Interviewer: The target is a DUF4830 domain-containing protein from Bacillaceae, possibly just one domain of it.

Target sequence: MPKYIVLIFTFIIIVTGCRETEIQLSENAKIAKDYLVQNEYEVISYQGESDLEITKTELRTMPIQQLWSVQRIEPDEYLNKKIDAILFTIKNHPLDDVFNRGETSVTVWLLDGEVIGGLSSPISKSNDIVGAPYSLNGKTSEEIKGDYSTWLKEWTDKYGD

Starting minibinder: DDKLVKDFIYMMRQRYARYRKELGMSKEEARKQIIKLLEQAAKTYPEIKKNYDKIKKKIFEGQ

Modelled complex:
Amino acid sequence: MPKYIVLIFTFIIIVTGCRETEIQLSENAKIAKDYLVQNEYEVISYQGESDLEITKTELRTMPIQQLWSVQRIEPDEYLNKKIDAILFTIKNHPLDDVFNRGETSVTVWLLDGEVIGGLSSPISKSNDIVGAPYSLNGKTSEEIKGDYSTWLKEWTDKYGD
Amino acid sequence: DDKLVKDFIYMMRQRYARYRKELGMSKEEARKQIIKLLEQAAKTYPEIKKNYDKIKKKIFEGQ
Repeated sequence: MPKYIVLIFTFIIIVTGCRETEIQLSENAKIAKDYLVQNEYEVISYQGESDLEITKTELRTMPIQQLWSVQRIEPDEYLNKKIDAILFTIKNHPLDDVFNRGETSVTVWLLDGEVIGGLSSPISKSNDIVGAPYSLNGKTSEEIKGDYSTWLKEWTDKYGD
Repeated sequence: DDKLVKDFIYMMRQRYARYRKELGMSKEEARKQIIKLLEQAAKTYPEIKKNYDKIKKKIFEGQ
């Protein structure tokens, strides 16, 4: 009976597919997760990964300036390199309670398998616009860099042109 | 050009939201911080200088 063969084959494929589609963390995602756990964050879920590569010219764009405003590292050594970005939802983070969600969204940045920085943001209860990013450990640009306007002028002087 | 202006407006709205909704900054202080950024950007980007009043209005629209 073709039906029996198809059903058995489909069931095996579905079960195998479900196991194969079970989230298997990439090597970078495992490193990022371990980093978060070592820093006493509770990892709730893996949300995906992407990458970014930043050119010197892009340092003059506002989106890139905002990302680096919450990093303690300088961008110079990371230009034209593939930075891996791993997204998680976590707990035990300073931003857990900003909107009373009990959880925080984080992005961990890796270069060549080493954590170099990242971002965090509070999770909103609604589709309200979310504010500018925080550092991985929940600091504002003002806490890290001081007056943002002053820092942006210094950045523009250093990387502009 | 139009993309630079749109990106700038969106990012200033993001920063205003952080100051107001997430950091609890007063309306007056948050606007002051955003205006400082707008003034600096206008010195750097002709597109922002040219559209200063429109951008300022759009940043604070509905705020």

Designer: Every structure and every change in binding described here is a prediction, not a measurement.

Interviewer: What does p.Gln14Leu/p.Arg15Tyr do in the binder's first helix?

Designer: It ranks far worse, with no reliable placement on the target. The original Gln14 hydrogen-bonds to target Gln66, while Arg15 hydrogen-bonds to target Ser141 and forms a salt bridge with Glu142. Losing this polar network may be the cause, but the swaps cannot be judged separately.

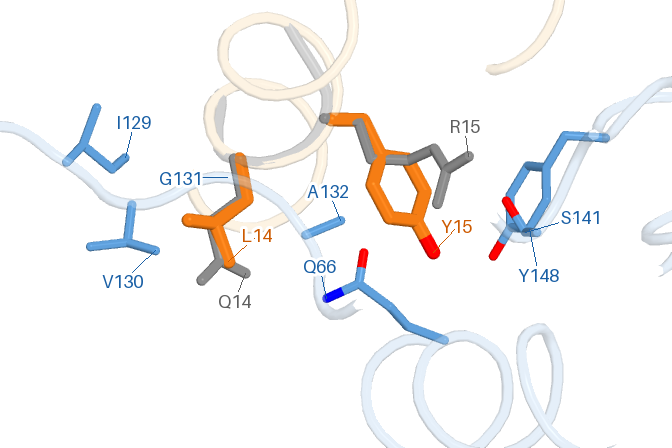
The p.Gln14Leu/p.Arg15Tyr variant is overlaid on the earlier pose, with old side chains gray, new ones orange, and target residues, including Gln66 and Ser141, blue. Only one of the repeated predictions is pictured each time, with dashes for its possible hydrogen bonds; the text follows the consensus of the predictions, so the two can differ.

Interviewer: And p.Phe8Trp/p.Tyr19Met, in the same helix?

Designer: Binding is predicted to be much weaker, and the docking becomes uncertain. Binder Phe8 rests against target Met62, and Tyr19 hydrogen-bonds to target Glu142. Tryptophan might crowd the first site, and methionine lacks the hydroxyl used at the second.

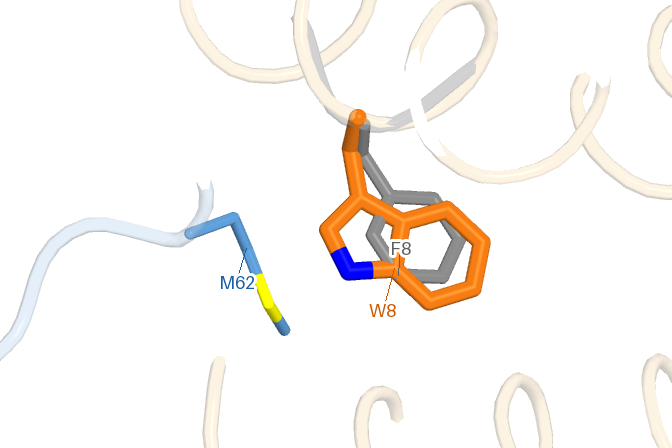
The p.Phe8Trp swap is overlaid on the earlier pose beside target Met62.

Interviewer: What about p.Tyr10Phe/p.Glu22Asp?

Designer: The ranking holds about level, so neither is kept. Binder position 10 loses its contact with target Ile129. The shorter Asp22 no longer reaches target Val98, Phe99 or Pro122, but preserves the hydrogen bond to Tyr134.

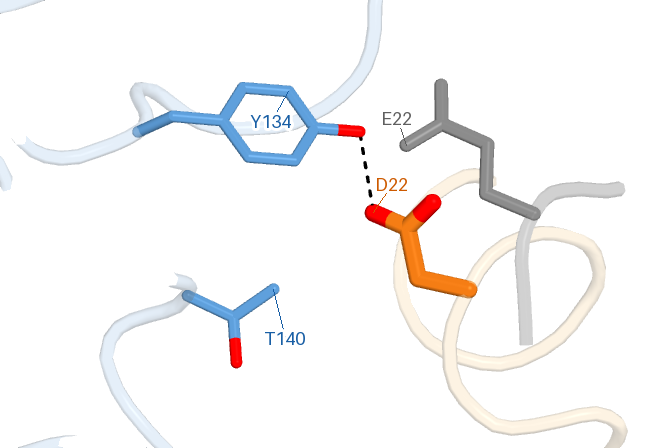
The p.Glu22Asp swap appears near target Tyr134 and Thr140, with the old binder overlaid on the new pose.

Interviewer: Suppose the side chain goes altogether, with p.Gln14Gly?

Designer: Predicted binding hardly changes, and the starting sequence remains the working design. Glycine only grazes the target loop from Val130 to Ala132. Binder Arg15 takes over the hydrogen bond to target Gln66, which may compensate.

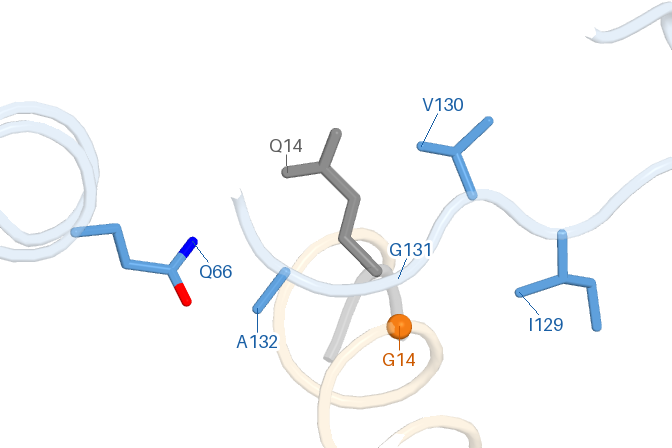
The p.Gln14Gly swap is shown with target Gln66, Gly131 and Ala132.

Interviewer: How does p.Arg18Val fare?

Designer: Far worse, with no convincing bound arrangement. Binder Arg18 hydrogen-bonds to the target backbone at Ala132 and Pro133, and to Ser141, while pairing with Glu142. A short, nonpolar valine can do none of that, which plausibly explains the drop.

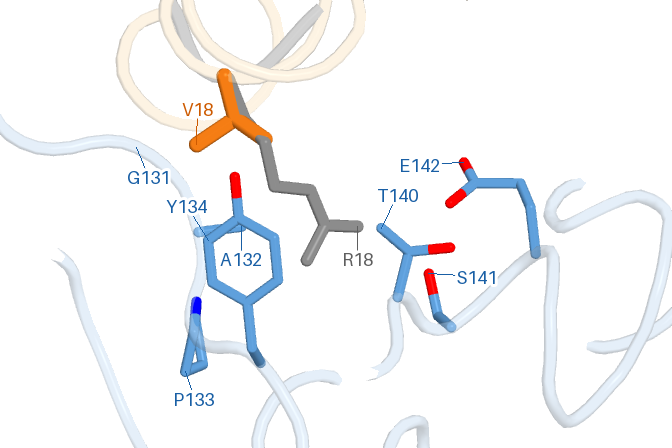
The p.Arg18Val swap is overlaid on the earlier pose among target Ala132, Pro133, Ser141 and Glu142.

Interviewer: Further along that helix, p.Leu23Glu?

Designer: This is predicted to bind more tightly and becomes the working design. The contacts don't explain why: binder Leu23 lay against target Thr140, whereas glutamate sits near the like-charged target Glu142, and binder Arg18 loses hydrogen bonds.

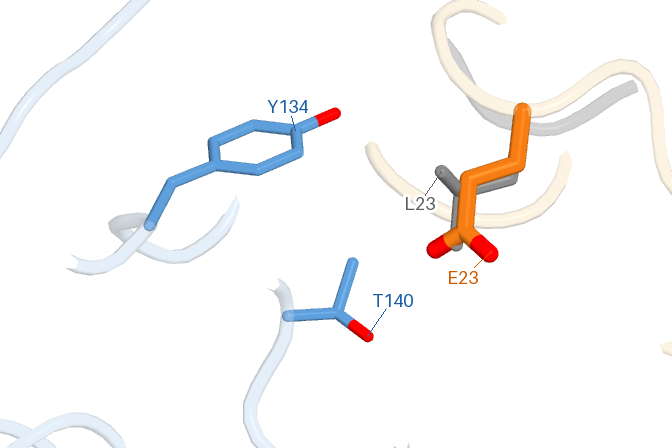
The p.Leu23Glu swap is shown near target Tyr134 and Thr140.

Interviewer: What comes of p.Asp7Arg/p.Lys36Arg?

Designer: The pair ranks much worse and has no dependable pose. Binder Asp7 touches target Pro63, and Lys36, in the second helix, forms a salt bridge with target Asp147. One swap reverses a charge and the other enlarges a charged tip; either could be responsible.

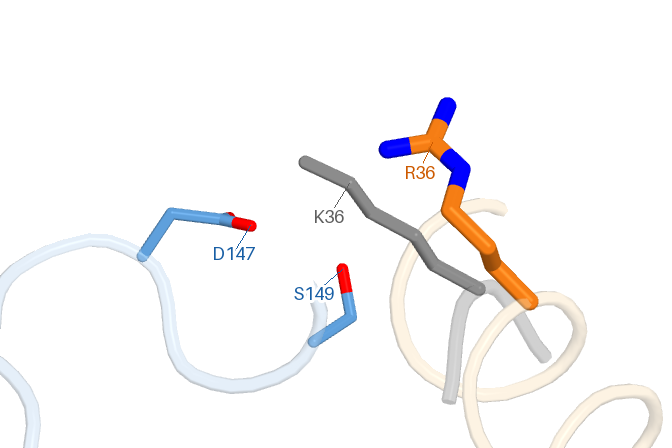
The p.Lys36Arg swap is shown with target Asp147 and Ser149.

Interviewer: And p.Arg15Met/p.Leu37Ile?

Designer: Much weaker binding is predicted, without a trustworthy placement. Binder Arg15 and Leu37 both lean on target Tyr148. Methionine keeps a long side chain but cannot reproduce arginine's bonds to target Ser141 and Glu142, while isoleucine only reshapes a hydrophobic group.

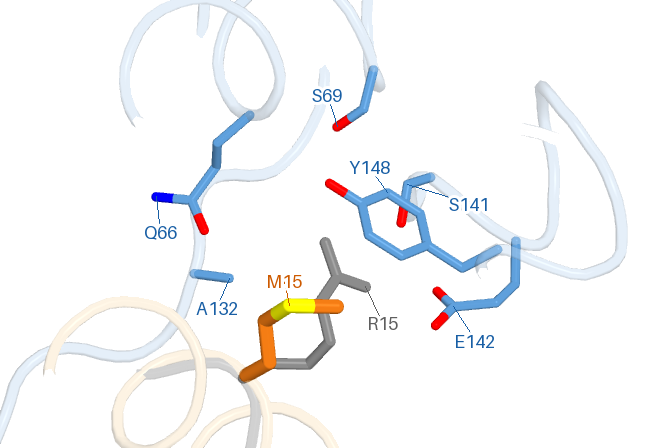
The p.Arg15Met swap is overlaid on the earlier pose by target Ser141, Glu142 and Tyr148.

Interviewer: What if both replacements are polar, as in p.Arg15Gln/p.Lys36His?

Designer: That also ranks far worse, leaving the docking unresolved. Glutamine is neutral and histidine mostly so, which would sacrifice the salt bridges to target Glu142 and Asp147. Polarity alone may not suffice on this acidic patch.

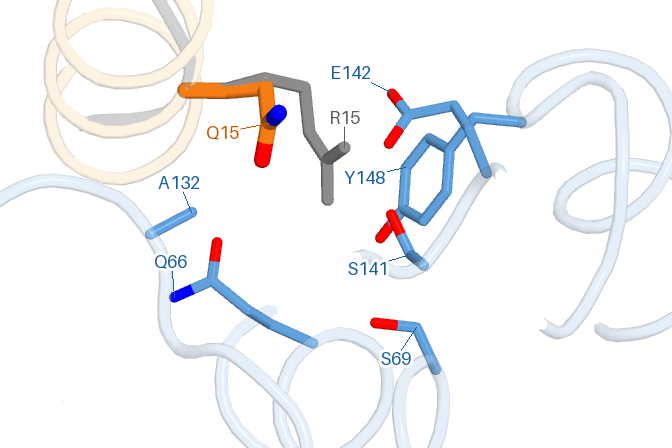
The p.Arg15Gln swap is overlaid on the earlier pose by target Ser141, Glu142 and Tyr148.

Interviewer: Two earlier swaps come together in p.Gln14Gly/p.Leu37Ile. What happens?

Designer: They rank better, and both join the working design. Binder Gly14 gives up the hydrogen bond to target Gln66 but retains the backbone one to Ala132. Ile37 stays against target Tyr148 and leaves Ser149. Glycine alone made little difference, but that was before Glu23, so the credit is unclear. Since isoleucine is tolerated here, Met15 probably caused the earlier pair's drop.

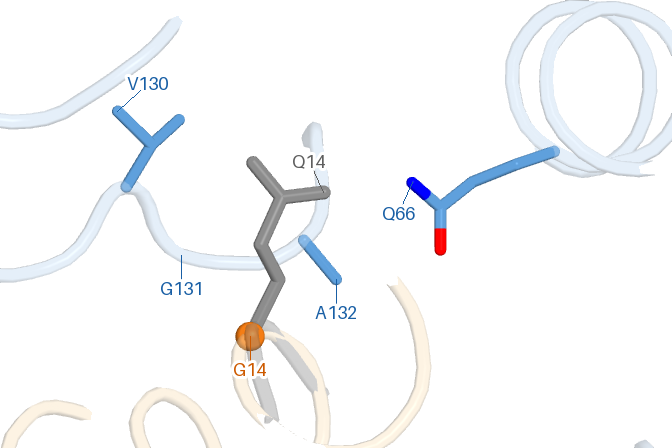
The p.Gln14Gly swap is shown with target Gln66, Val130, Gly131 and Ala132.

Interviewer: Near the binder's N-terminus, p.Leu4Ile?

Designer: No real change is predicted, and leucine stays. It only brushes target Met62, and isoleucine makes no lasting contact, so little seems to be at stake.

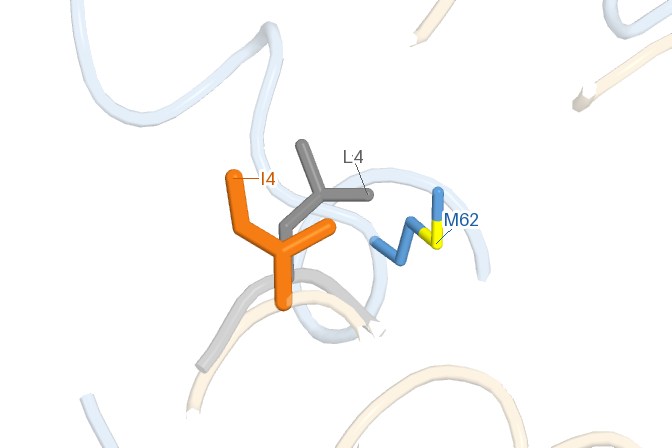
The p.Leu4Ile swap is shown near target Met62.

Interviewer: What does the step p.Arg18Gln/p.Glu47Asp give?

Designer: About the same ranking, so it isn't adopted. Binder Gln18 still lies against target Ala132 and Tyr134, despite losing the Glu142 salt bridge and Pro133 hydrogen bond. Arginine's charge therefore looks dispensable here. Position 47, in the binder's third helix, has no stable target contact either way.

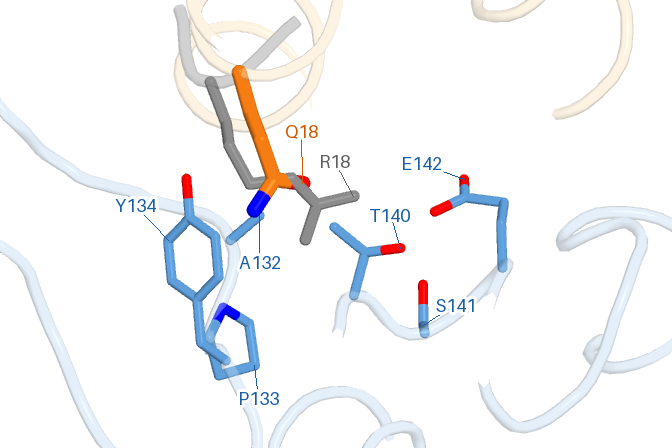
The p.Arg18Gln swap is shown with target Ala132, Pro133, Tyr134 and Glu142.

Interviewer: And p.Arg15Val/p.Thr44Gln?

Designer: This is predicted to bind far more weakly, with no credible pose. Binder Thr44, in the second helix, meets target Thr156, where glutamine might be too long. Valine cannot make Arg15's bonds to target Ser141 and Glu142. Every Arg15 replacement so far fares badly, though always alongside another swap.

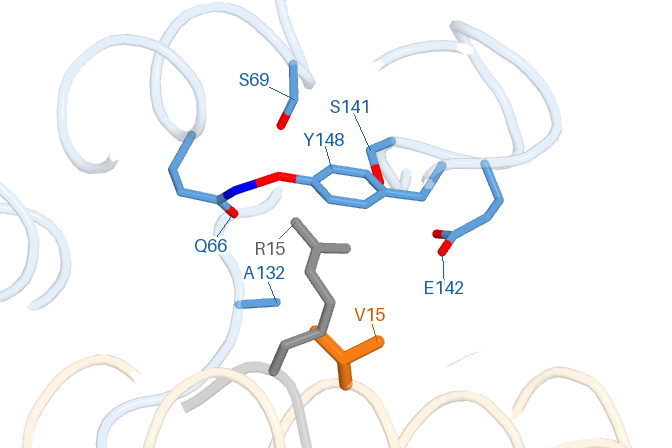
The p.Arg15Val swap is shown with target Ser141, Glu142 and Tyr148.

Interviewer: How about p.Arg18Gln/p.Thr44Ala?

Designer: Tighter binding is predicted, and both are carried forward. Binder Gln18 now hydrogen-bonds to the backbone of target Ala132, and the smaller Ala44 still touches target Thr156. Gln18 brought no gain alongside Asp47, which hints that alanine helps, but alanine is never tested alone.

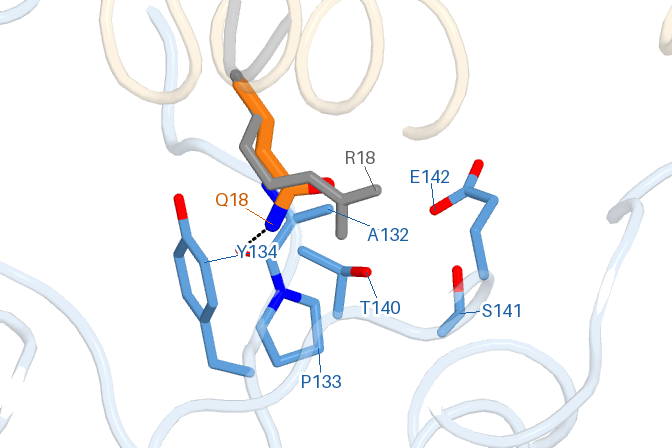
The p.Arg18Gln swap is shown among target Ala132, Tyr134 and Thr140.

Interviewer: From there, p.Gln18Ile?

Designer: It ranks worse and is dropped. The binder docks differently, with Ile18 against target Ile5, Met62, Pro63 and Gln66 instead of Ala132 and Tyr134. As with valine, a branched, nonpolar side chain seems poorly suited to a loop offering backbone hydrogen bonds.

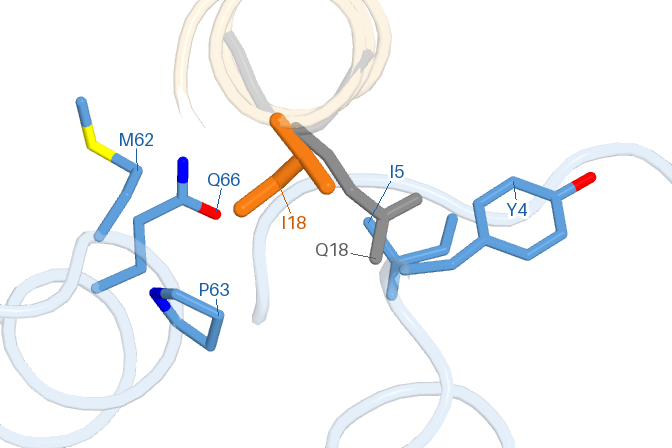
The p.Gln18Ile swap appears by target Ile5, Met62, Pro63 and Gln66, with the old binder overlaid on the new pose.

Interviewer: What about p.Glu47Asp by itself?

Designer: Predicted binding is essentially unchanged, and glutamate stays. Neither side chain engages the target steadily, so shortening it has little to alter.

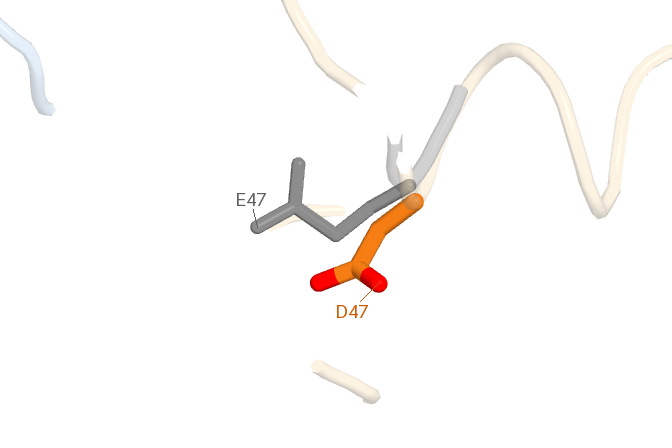
The p.Glu47Asp swap is shown, with no target residue near enough to draw.

Interviewer: And an aromatic ring, with p.Glu22Tyr?

Designer: Weaker binding is predicted, so it is set aside. Tyrosine still contacts target Val98, Phe99 and Pro122, but loses the hydrogen bond to Tyr134. Binder Gly14 also loses its backbone bond to target Ala132, suggesting that the bulky ring disturbs the helix's fit.

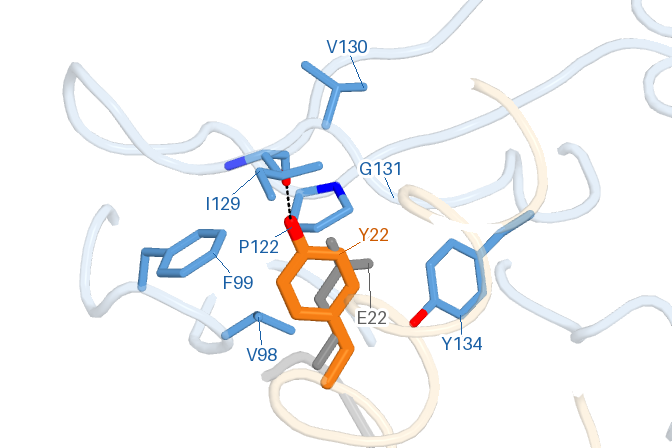
The p.Glu22Tyr swap is shown with target Val98, Phe99, Pro122 and Tyr134.

Interviewer: What follows from p.Asp7Ile/p.Gln18Glu?

Designer: A far worse ranking and no well-defined complex. Binder Asp7 lies against target Met62 and Pro63, and isoleucine changes its shape and charge. Glu18, unlike glutamine, cannot donate a side-chain hydrogen bond to the target backbone, and it brings negative charge near target Glu142. Either swap could be to blame.

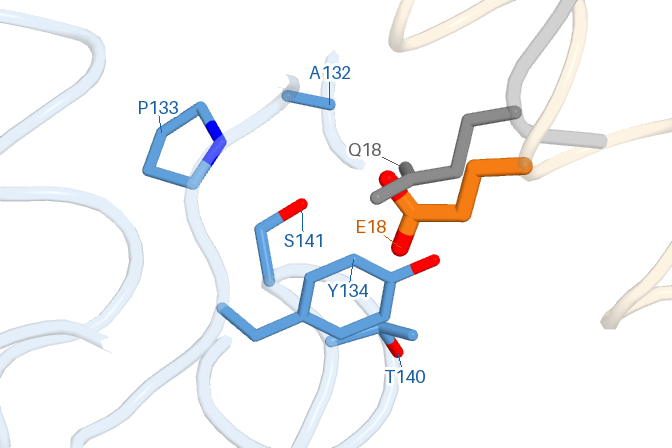
The p.Gln18Glu swap is shown with target Ala132, Pro133 and Tyr134.

Interviewer: And p.Glu22His/p.Gln33Lys?

Designer: It ranks about even, leaving the working design unchanged. Binder His22 keeps the hydrogen bond to target Tyr134 but loses Phe99 and Pro122. In the second helix, Lys33 turns glancing contacts into salt bridges with target Glu142 and Asp147. Binder Arg15 loses its own bridge to Glu142, so gains and losses may cancel.

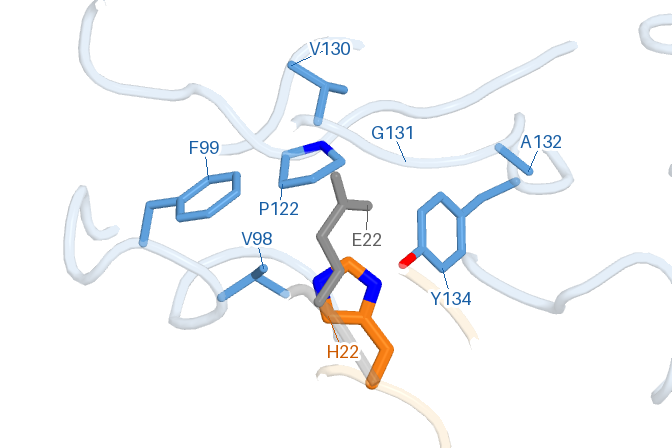
The p.Glu22His swap is shown with target Val98, Phe99, Pro122 and Tyr134.

Interviewer: Which design comes out best overall?

Designer: The one carrying p.Gln14Gly/p.Arg18Gln/p.Leu23Glu/p.Leu37Ile/p.Thr44Ala. It ranks far better than the start, with a confidently predicted interface.

Final sequence: DDKLVKDFIYMMRGRYAQYRKEEGMSKEEARKQIIKILEQAAKAYPEIKKNYDKIKKKIFEGQ

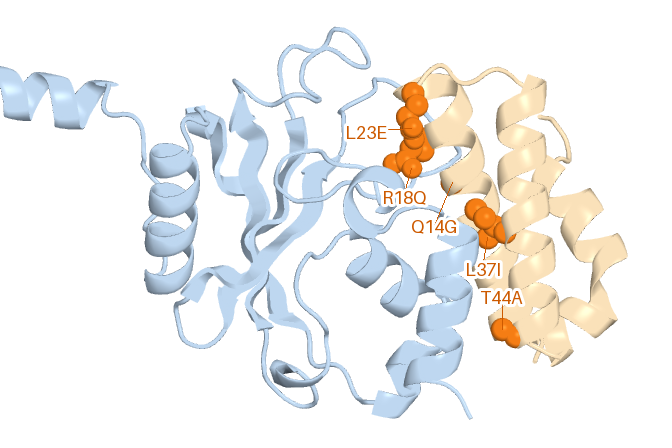
The whole final complex shows the target in pale blue, the binder in pale orange and the changed side chains as orange spheres.

Interviewer: What does this target want from a binder?

Designer: The predictions favor positive charge facing target Glu142 and Asp147, supplied by binder Arg15 and Lys36, though neither is swapped alone. Hydrophobic contacts come from binder Phe8 and Met11 on target Met62, and Ile37 on target Tyr148.

Along the target loop around Ala132, they favor a backbone hydrogen bond from binder position 14, where glycine suffices, and a long hydrogen-bond donor at 18, glutamine or arginine. Binder position 22 suits a side chain that hydrogen-bonds to target Tyr134, as glutamate, aspartate and histidine do. Small alanine fits at 44, and glutamate is preferred to leucine at 23 for reasons the contacts leave open.

They argue against replacing Arg15, placing branched hydrophobic residues at 18 or putting tyrosine at 22. More tentatively, they disfavor an acid at 18 and replacing Asp7, both seen only in paired swaps.